Mutations in a nanobody designed against a GntR family regulator

The target is a GntR family transcriptional regulator from Streptomycetaceae.

Target sequence: MDIDRAEPHWPQVAAEIRRRIGSGTYRAGERLPGTVALAAEFDVSQSTASRALASLRPEGLVYVVSGRGYFVSEAAG

Starting nanobody, numbered sequentially along the chain: DVQLQASGGGSVQAGGSLRLSCVASQNISSIKILGWYRQVPGSQRERVALIIVTYAFSAGSVEGRFTISRDNAKNSIYLQMNNLKPEDSAVYYCRAFNGRPYWGQGTQVTVSS

This is the structural model for those sequences.
């Protein structure tokens, strides 16, 4: 997935994850790719991928299960 | 509890437009996730549009024809439906997600060829 390297990276990663949830590519209750997988897909650091995922929590779009990762909220169902 | 009242359904010829409205019983400005869904008898309810905070999305099957919007001042959610097709005929439901789902009653949309 290509991002605009001249602009901040983590908001673009977050926007694409949000788009996938909004379009139904990622379904409610589904486990999202982890930071390693996202970093590889977007060619960004793991900390960038982590920040992108974390930014979606206050939106109510994702939740964290300790030891399991990020999941799509039932709000998107 | 959020109570929702959907309206704006009706009969229209293919190619026509309709605008659905959904009025909430309380201020919706703090509600981050709002949507429109539709259901035909015998099928599961299908999401056709979703708002996440300020971002609006529509389902692939209606892409480009349906636009969801919100008006926080009027406690209202809208679905603008353009270029309607017979396969869009269904009961349409609005939903607000605020810790749990709250559903409006349906409004029937019937598109004749």
């Amino acid at each position: 997935m290509d991002i605009d390297r001249a602009e901040p990276h983590w908001p673009q990663v977050a926007a694409e994850i949000r788009r996938r949830i909004g379009s139904g590519t990622y379904r409610a209750g589904e486990r999202l790719p982890g930071t390693v997988a996202l970093a590889a897909e977007f060619d960004v650091s793991q900390s960038t991928a982590s920040r992108a995922l974390a930014s979606l929590r206050p939106e109510g779009l994702v939740y964290v299960v300790s030891g399991r990762g990020y999941f799509v909220s039932e709000a998107a169902g | 509890d959020v109570q929702l009242q959907a309206s704006g359904g009706g009969s229209v010829q293919a190619g026509g437009s309709l605008r659905l409205s959904c009025v909430a019983s309380q201020n919706i400005s703090s509600i981050k996730i709002l949507g429109w869904y539709r259901q035909v008898p015998g099928s599961q309810r299908e999401r056709v549009a979703l708002i996440i905070v300020t971002y609006a999305f529509s389902a692939g099957s209606v892409e480009g024809r349906f636009t969801i919007s919100r008006d926080n001042a009027k406690n209202s959610i809208y679905l603008q439906m353009n270029n309607l097709k017979p396969e869009d005929s269904a009961v349409y439901y609005c939903r607000a997600f605020n810790g749990r789902p709250y559903w409006g009653q349906g409004t029937q949309v019937t598109v004749s060829s």

Every structure and every effect on binding described here is a computed prediction, and none has been measured.

1. The first candidate carries I33R, in CDR1, where the isoleucine rests against target A75. The mutation is predicted to be strongly deleterious, and the starting design remains the incumbent. No reliable binding mode emerges. A long, charged arginine is probably a poor substitute for a compact hydrophobic group beside an alanine methyl.

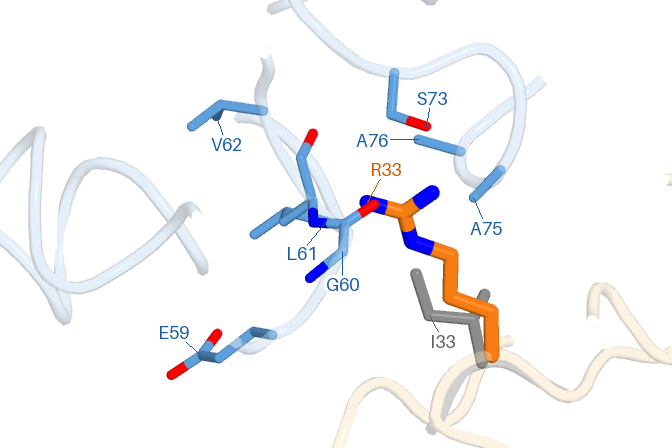
I33R overlaid on the incumbent's pose near target L61 and A75, with the old side chain gray, the new one orange and target residues blue. In every panel, a dashed line is a polar contact in that particular model; only those that persist from model to model count as bonds in the text.

2. K32H in CDR1 is paired with V53G in CDR2. Both original residues touch target E59, and the lysine also hydrogen bonds to the backbone of target P58. Predicted affinity is much lower, so the pair is set aside. The nanobody cannot be placed with confidence, which leaves no new contacts to explain the result.

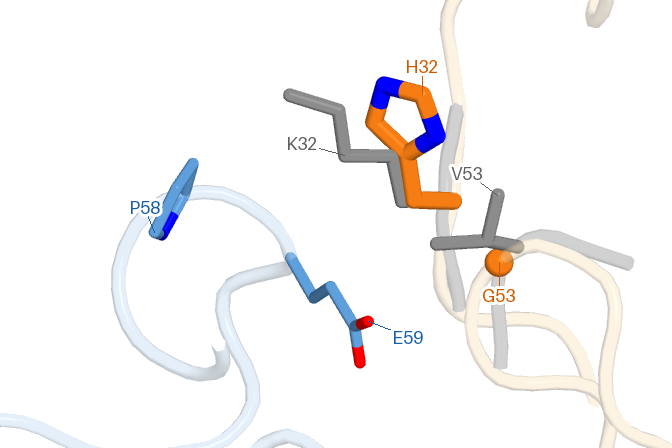
K32H and V53G overlaid on the incumbent's pose, beside target P58 and E59.

3. This candidate combines S30D and L34M in CDR1 with A56G in CDR2, replacing residues that have no steady contact with the target. It is expected to be a stronger binder and becomes the incumbent. The new residues also stay off the target, but binder L50 gains contact with target A76, while binder K32 loses its hydrogen bond to target P58. The effect may be indirect, through loop shape or internal packing, and cannot be assigned to any one mutation.

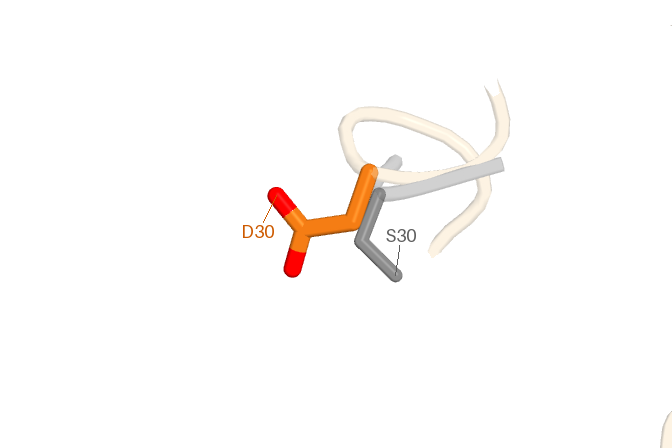
S30D, with no target residue close enough to be drawn.

4. L50Y alters the CDR2 leucine that lies against target A76. The calculation heavily disfavors it, and the leucine is kept. With tyrosine, the complex has no dependable geometry. A rigid aromatic ring plausibly needs more room than this close approach to a small target residue allows.

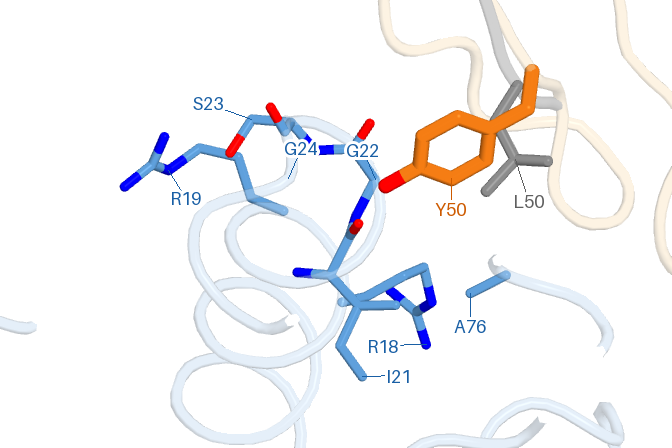
L50Y overlaid on the incumbent's pose, near target I21, G22 and A76.

5. In CDR2, Y55W replaces a tyrosine that leans on target R18. The change is predicted to be very harmful and is dropped. No convincing complex is obtained. Although tryptophan often stacks well with arginine, its larger ring system may not fit here.

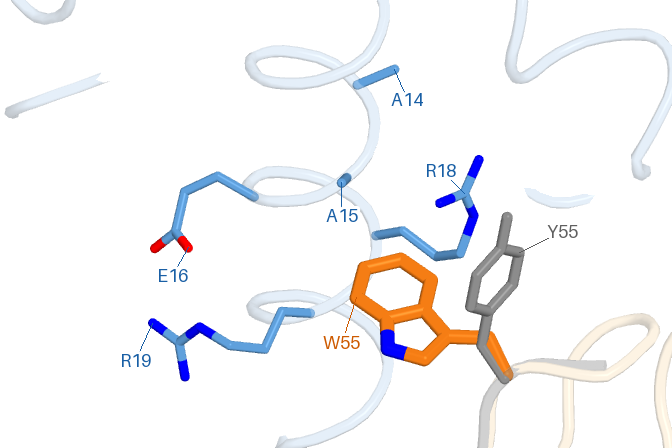
Y55W overlaid on the incumbent's pose, near target A15, R18 and R19.

6. I33T and V53K are made together. In the incumbent, I33 touches target L61 and A75, and V53 touches target E59. A far weaker binder is expected, and neither mutation is retained. The new lysine forms a salt bridge with E59, and binder K32 and R95 gain hydrogen bonds to the backbone of target P58 and E74, respectively. The threonine, however, keeps A75 and loses L61. Lost hydrophobic contact may outweigh the polar gains, though the two mutations are not separated.

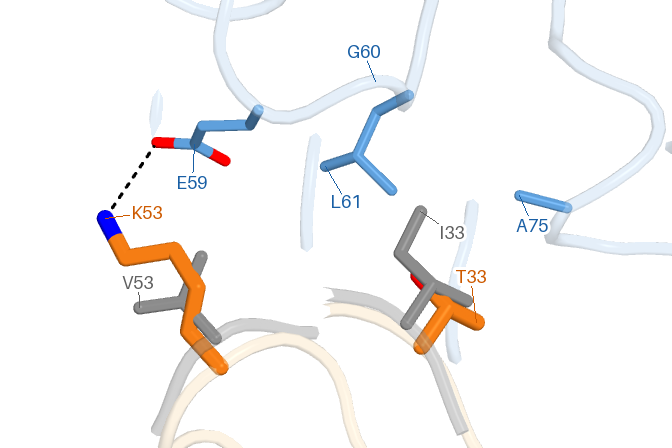
I33T and V53K, with target E59, L61 and A75.

7. I52T changes a CDR2 isoleucine that sits against target R18 and L61. Predicted affinity is lower, so the incumbent stands. Threonine holds on to L61 but trades R18 for target E59. Elsewhere, binder K32 and I33 pick up target G60 and binder R47 settles against target G22, while binder F57 loses target R19. The smaller, more polar side chain seems to shift the interface without replacing what isoleucine provides.

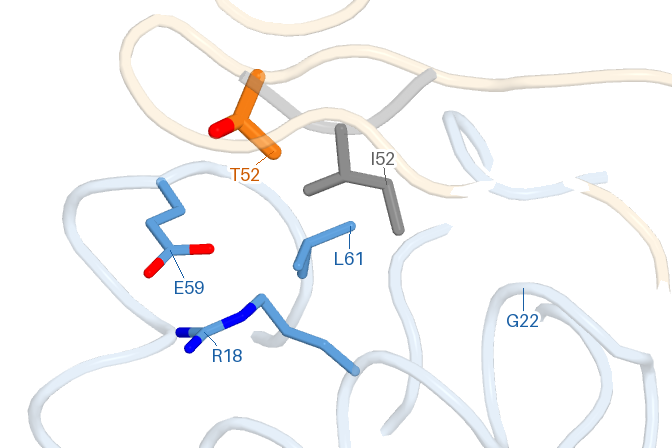
I52T among target R18, G22, E59 and L61.

8. I52E puts glutamate in place of the same isoleucine, next to target R18 and L61. This is predicted to be severely deleterious and is not adopted. The binding mode becomes uncertain. Although R18 offers an opposite charge, the carboxylate would also lie near hydrophobic L61 and the target's acidic E59, which probably makes it costly to bury.

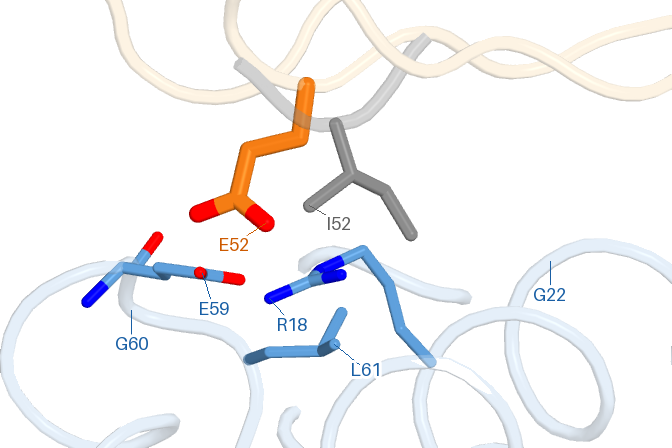
I52E overlaid on the incumbent's pose, near target R18, E59 and L61.

9. The next candidate carries K32Q, I33M and I52L. The lysine touches target P58 and E59, while the isoleucines share target L61, with I33 also reaching A75 and I52 reaching R18. The combination is strongly disfavored by the calculation and is discarded. Its placement on the target is unreliable. Methionine and leucine are both hydrophobic, so the branched shape of isoleucine may matter, but the glutamine could also be responsible.

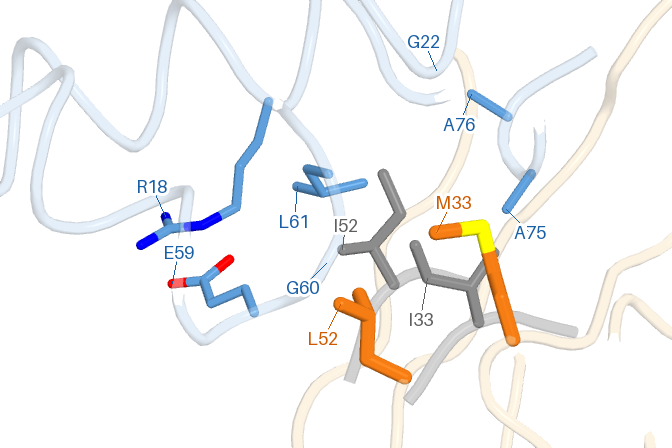
I33M and I52L, with target R18, L61 and A75.

10. I52R and Y55N replace CDR2 residues that both contact target R18, with I52 also meeting L61. The candidate is expected to bind much more weakly, leaving the incumbent unchanged. The prediction settles on no clear arrangement. An arginine at 52 would bring bulk and positive charge close to R18, a plausible cause, while the asparagine's own effect is unknown.

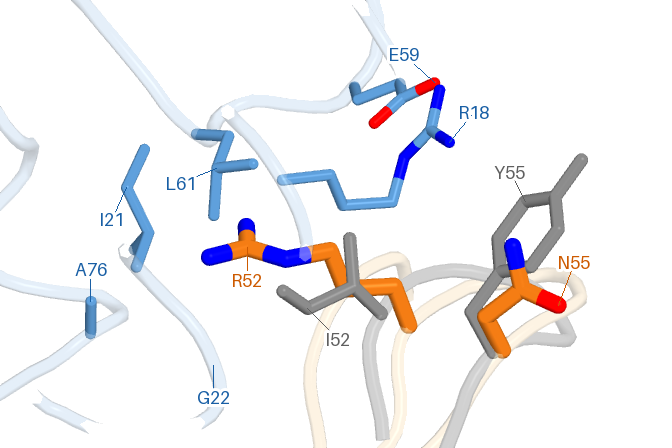
I52R and Y55N overlaid on the incumbent's pose, near target R18, E59 and L61.

11. In CDR3, F97N replaces a phenylalanine that covers target E74 and A75. Predicted affinity falls sharply, and F97 stays. Asparagine still touches A75 but no longer reaches E74. A small polar amide probably cannot replace the broad nonpolar face that the ring presents to this loop.

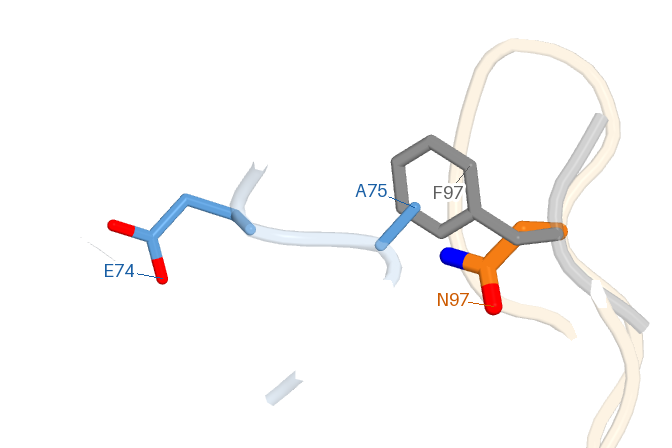
F97N beside target E74 and A75.

12. K32H and V53G are now made in the incumbent from candidate 3, where K32 touches target P58 and E59, and V53 touches E59. The pair is predicted to be beneficial and is carried forward. Histidine lies against E59 and hydrogen bonds to it, while glycine makes no steady contact. The new bond may contribute, as may a more flexible CDR2. Since the same pair fares badly in candidate 2, its predicted value evidently depends on the background supplied by S30D, L34M and A56G.

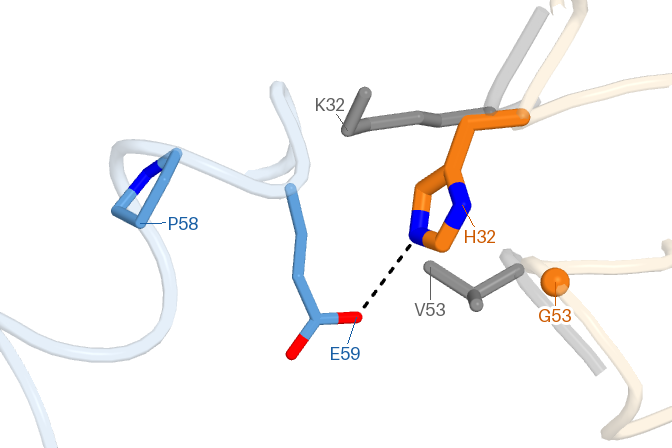
K32H and V53G, with target P58 and E59.

13. I33V accompanies F57Y in CDR2. The isoleucine contacts target L61 and A75, and the phenylalanine lies along the target helix at R18, R19 and G22. Together the mutations are predicted to be highly harmful, and both are rejected. No trustworthy complex results. Valine removes a carbon and tyrosine adds a hydroxyl, so at least one of these sites seems sensitive to small changes.

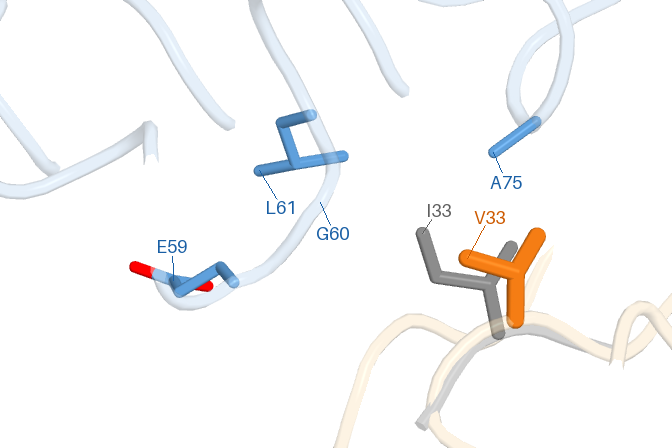
I33V overlaid on the incumbent's pose, near target L61 and A75.

14. T54K and F57E both fall in CDR2, where T54 has no lasting target contact and F57 meets target R18, R19 and G22. The calculation disfavors this candidate by a wide margin, so the incumbent is retained. The nanobody's position is left unresolved. Glutamate could in principle pair with the arginines, but it gives up the flat ring over G22. The added lysine may also hurt.

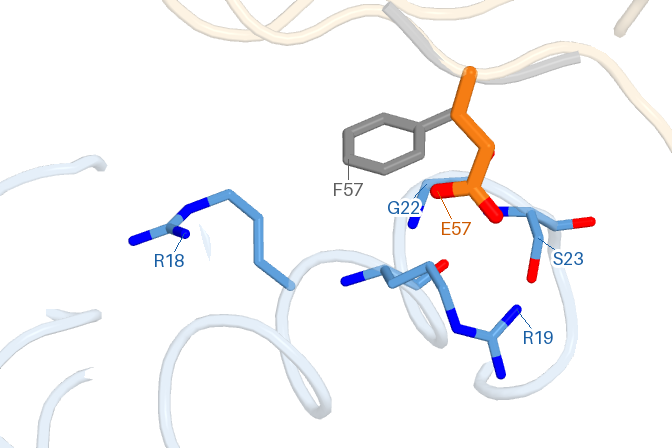
F57E overlaid on the incumbent's pose, near target R18, R19 and G22.

15. Y55W and F57W enlarge the aromatic residues that share target R18, with F57 also touching R19 and G22. Predicted affinity is far lower, and neither is kept. The modelled complex is unreliable, possibly because of crowding against the helix. Y55W alone is strongly disfavored in candidate 5, so little can be concluded about F57W itself.

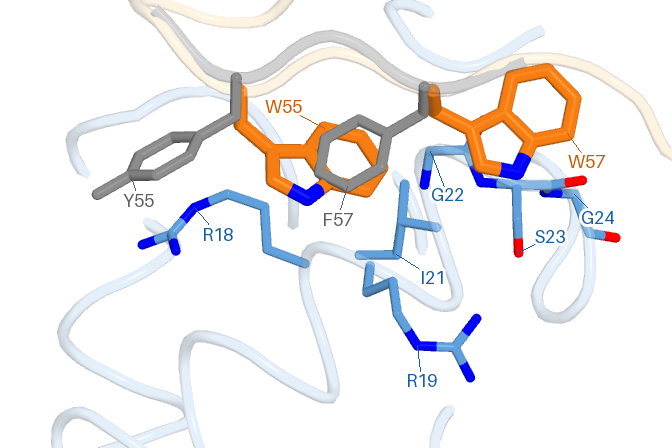
Y55W and F57W overlaid on the incumbent's pose, near target R18, R19 and G22.

16. I52N is combined with F57E, replacing the side chains that together cover target R18, R19, G22 and L61. This is expected to be a much weaker binder and goes no further. No well-defined binding mode is found. Making both residues polar probably removes much of the hydrophobic surface that CDR2 offers the target.

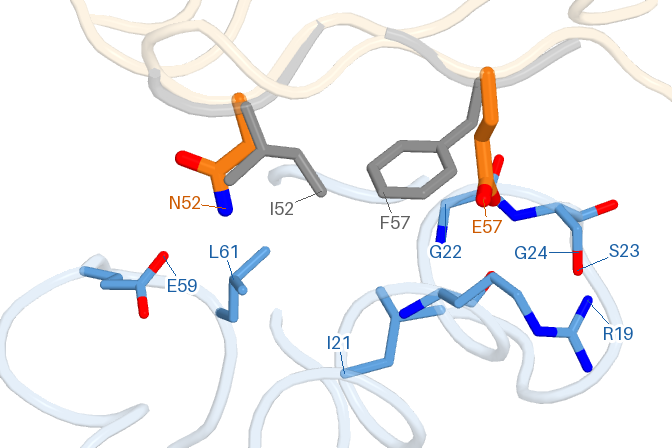
I52N and F57E overlaid on the incumbent's pose, near target R19, G22 and L61.

17. Y55D substitutes aspartate for the tyrosine beside target R18. The mutation is predicted to be helpful, giving a new incumbent. Aspartate stays in contact with R18 and forms a salt bridge with it. The backbone of binder I52 also gains a hydrogen bond to R18, while binder F57 loses touch with that arginine. A short acidic side chain likely suits this site by complementing the charge without the bulk of tryptophan.

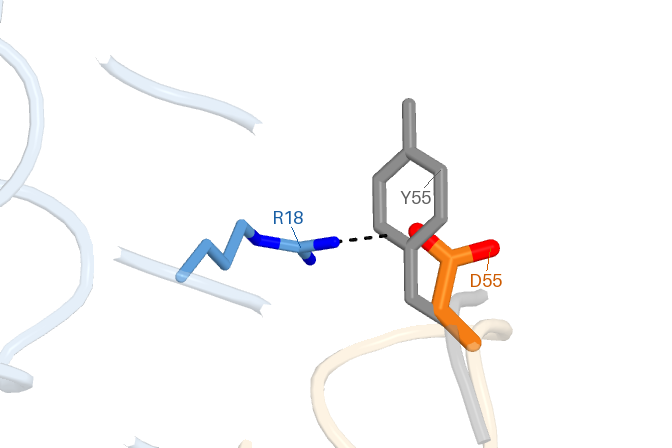
Y55D next to target R18.

18. L50Q and S58N are introduced in CDR2. The leucine rests on target G22 and A76, whereas the serine only grazes target S23. The pair is predicted to be strongly deleterious, and the incumbent is kept. Glutamine makes only faint contact with target I21, G22, A75 and A76, asparagine remains marginal at S23, and binder F97 loses target E74. The loss of the leucine's snug fit is the likelier cause, although it is not isolated.

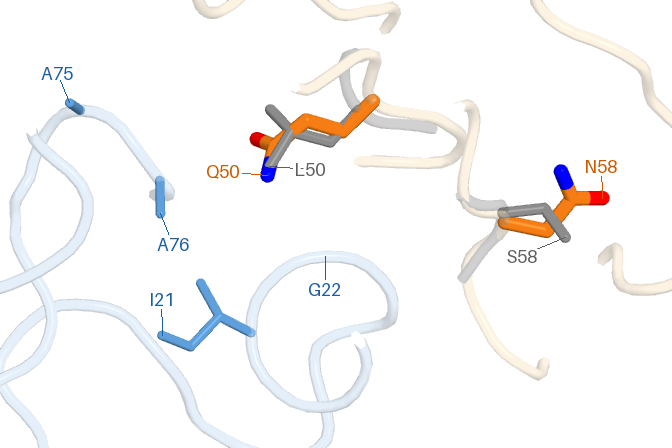
L50Q and S58N, with target I21, G22, A75 and A76.

The best design overall is candidate 17, which carries S30D, K32H, L34M, V53G, Y55D and A56G. Its interface is modelled with confidence, and its predicted affinity is far higher than that of the starting design.

Final nanobody: DVQLQASGGGSVQAGGSLRLSCVASQNISDIHIMGWYRQVPGSQRERVALIIGTDGFSAGSVEGRFTISRDNAKNSIYLQMNNLKPEDSAVYYCRAFNGRPYWGQGTQVTVSS

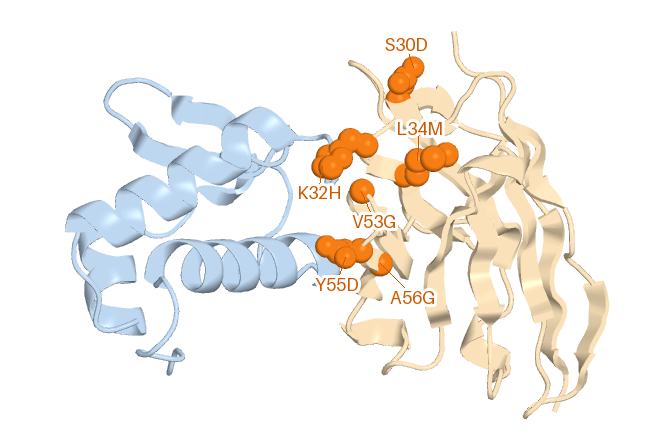
The final complex, with the target pale blue, the binder pale orange and the side chains that differ from the start as orange spheres.

On this target, the predictions favor a closely fitted hydrophobic center. Binder I33 and I52 meet at target L61, L50 lies on target G22 and A76, F57 on target R19 and G22, and F97 on target E74 and A75. Isoleucine suits 33 and 52, leucine suits 50, and phenylalanine suits 57 and 97. Every candidate that alters one of these is disfavored, although position 57 is only ever changed alongside another.

Around that center, the predictions favor compact polar partners for the target's charges: aspartate at 55 for R18, and histidine at 32 for E59, the latter together with G53 and only in the background of D30, M34 and G56. Hydrogen bonds to the target backbone complete the modelled interface, from framework Y37 to G77, framework R47 to I21, G22 and A76, and CDR3 R95 to E74 and A75. These binder residues are never varied, so their importance is untested.

The calculations argue against charged or polar groups in the hydrophobic center, tyrosine at 50 and tryptophan at 55. They also caution against accepting a new salt bridge when it comes with a loss of hydrophobic contact.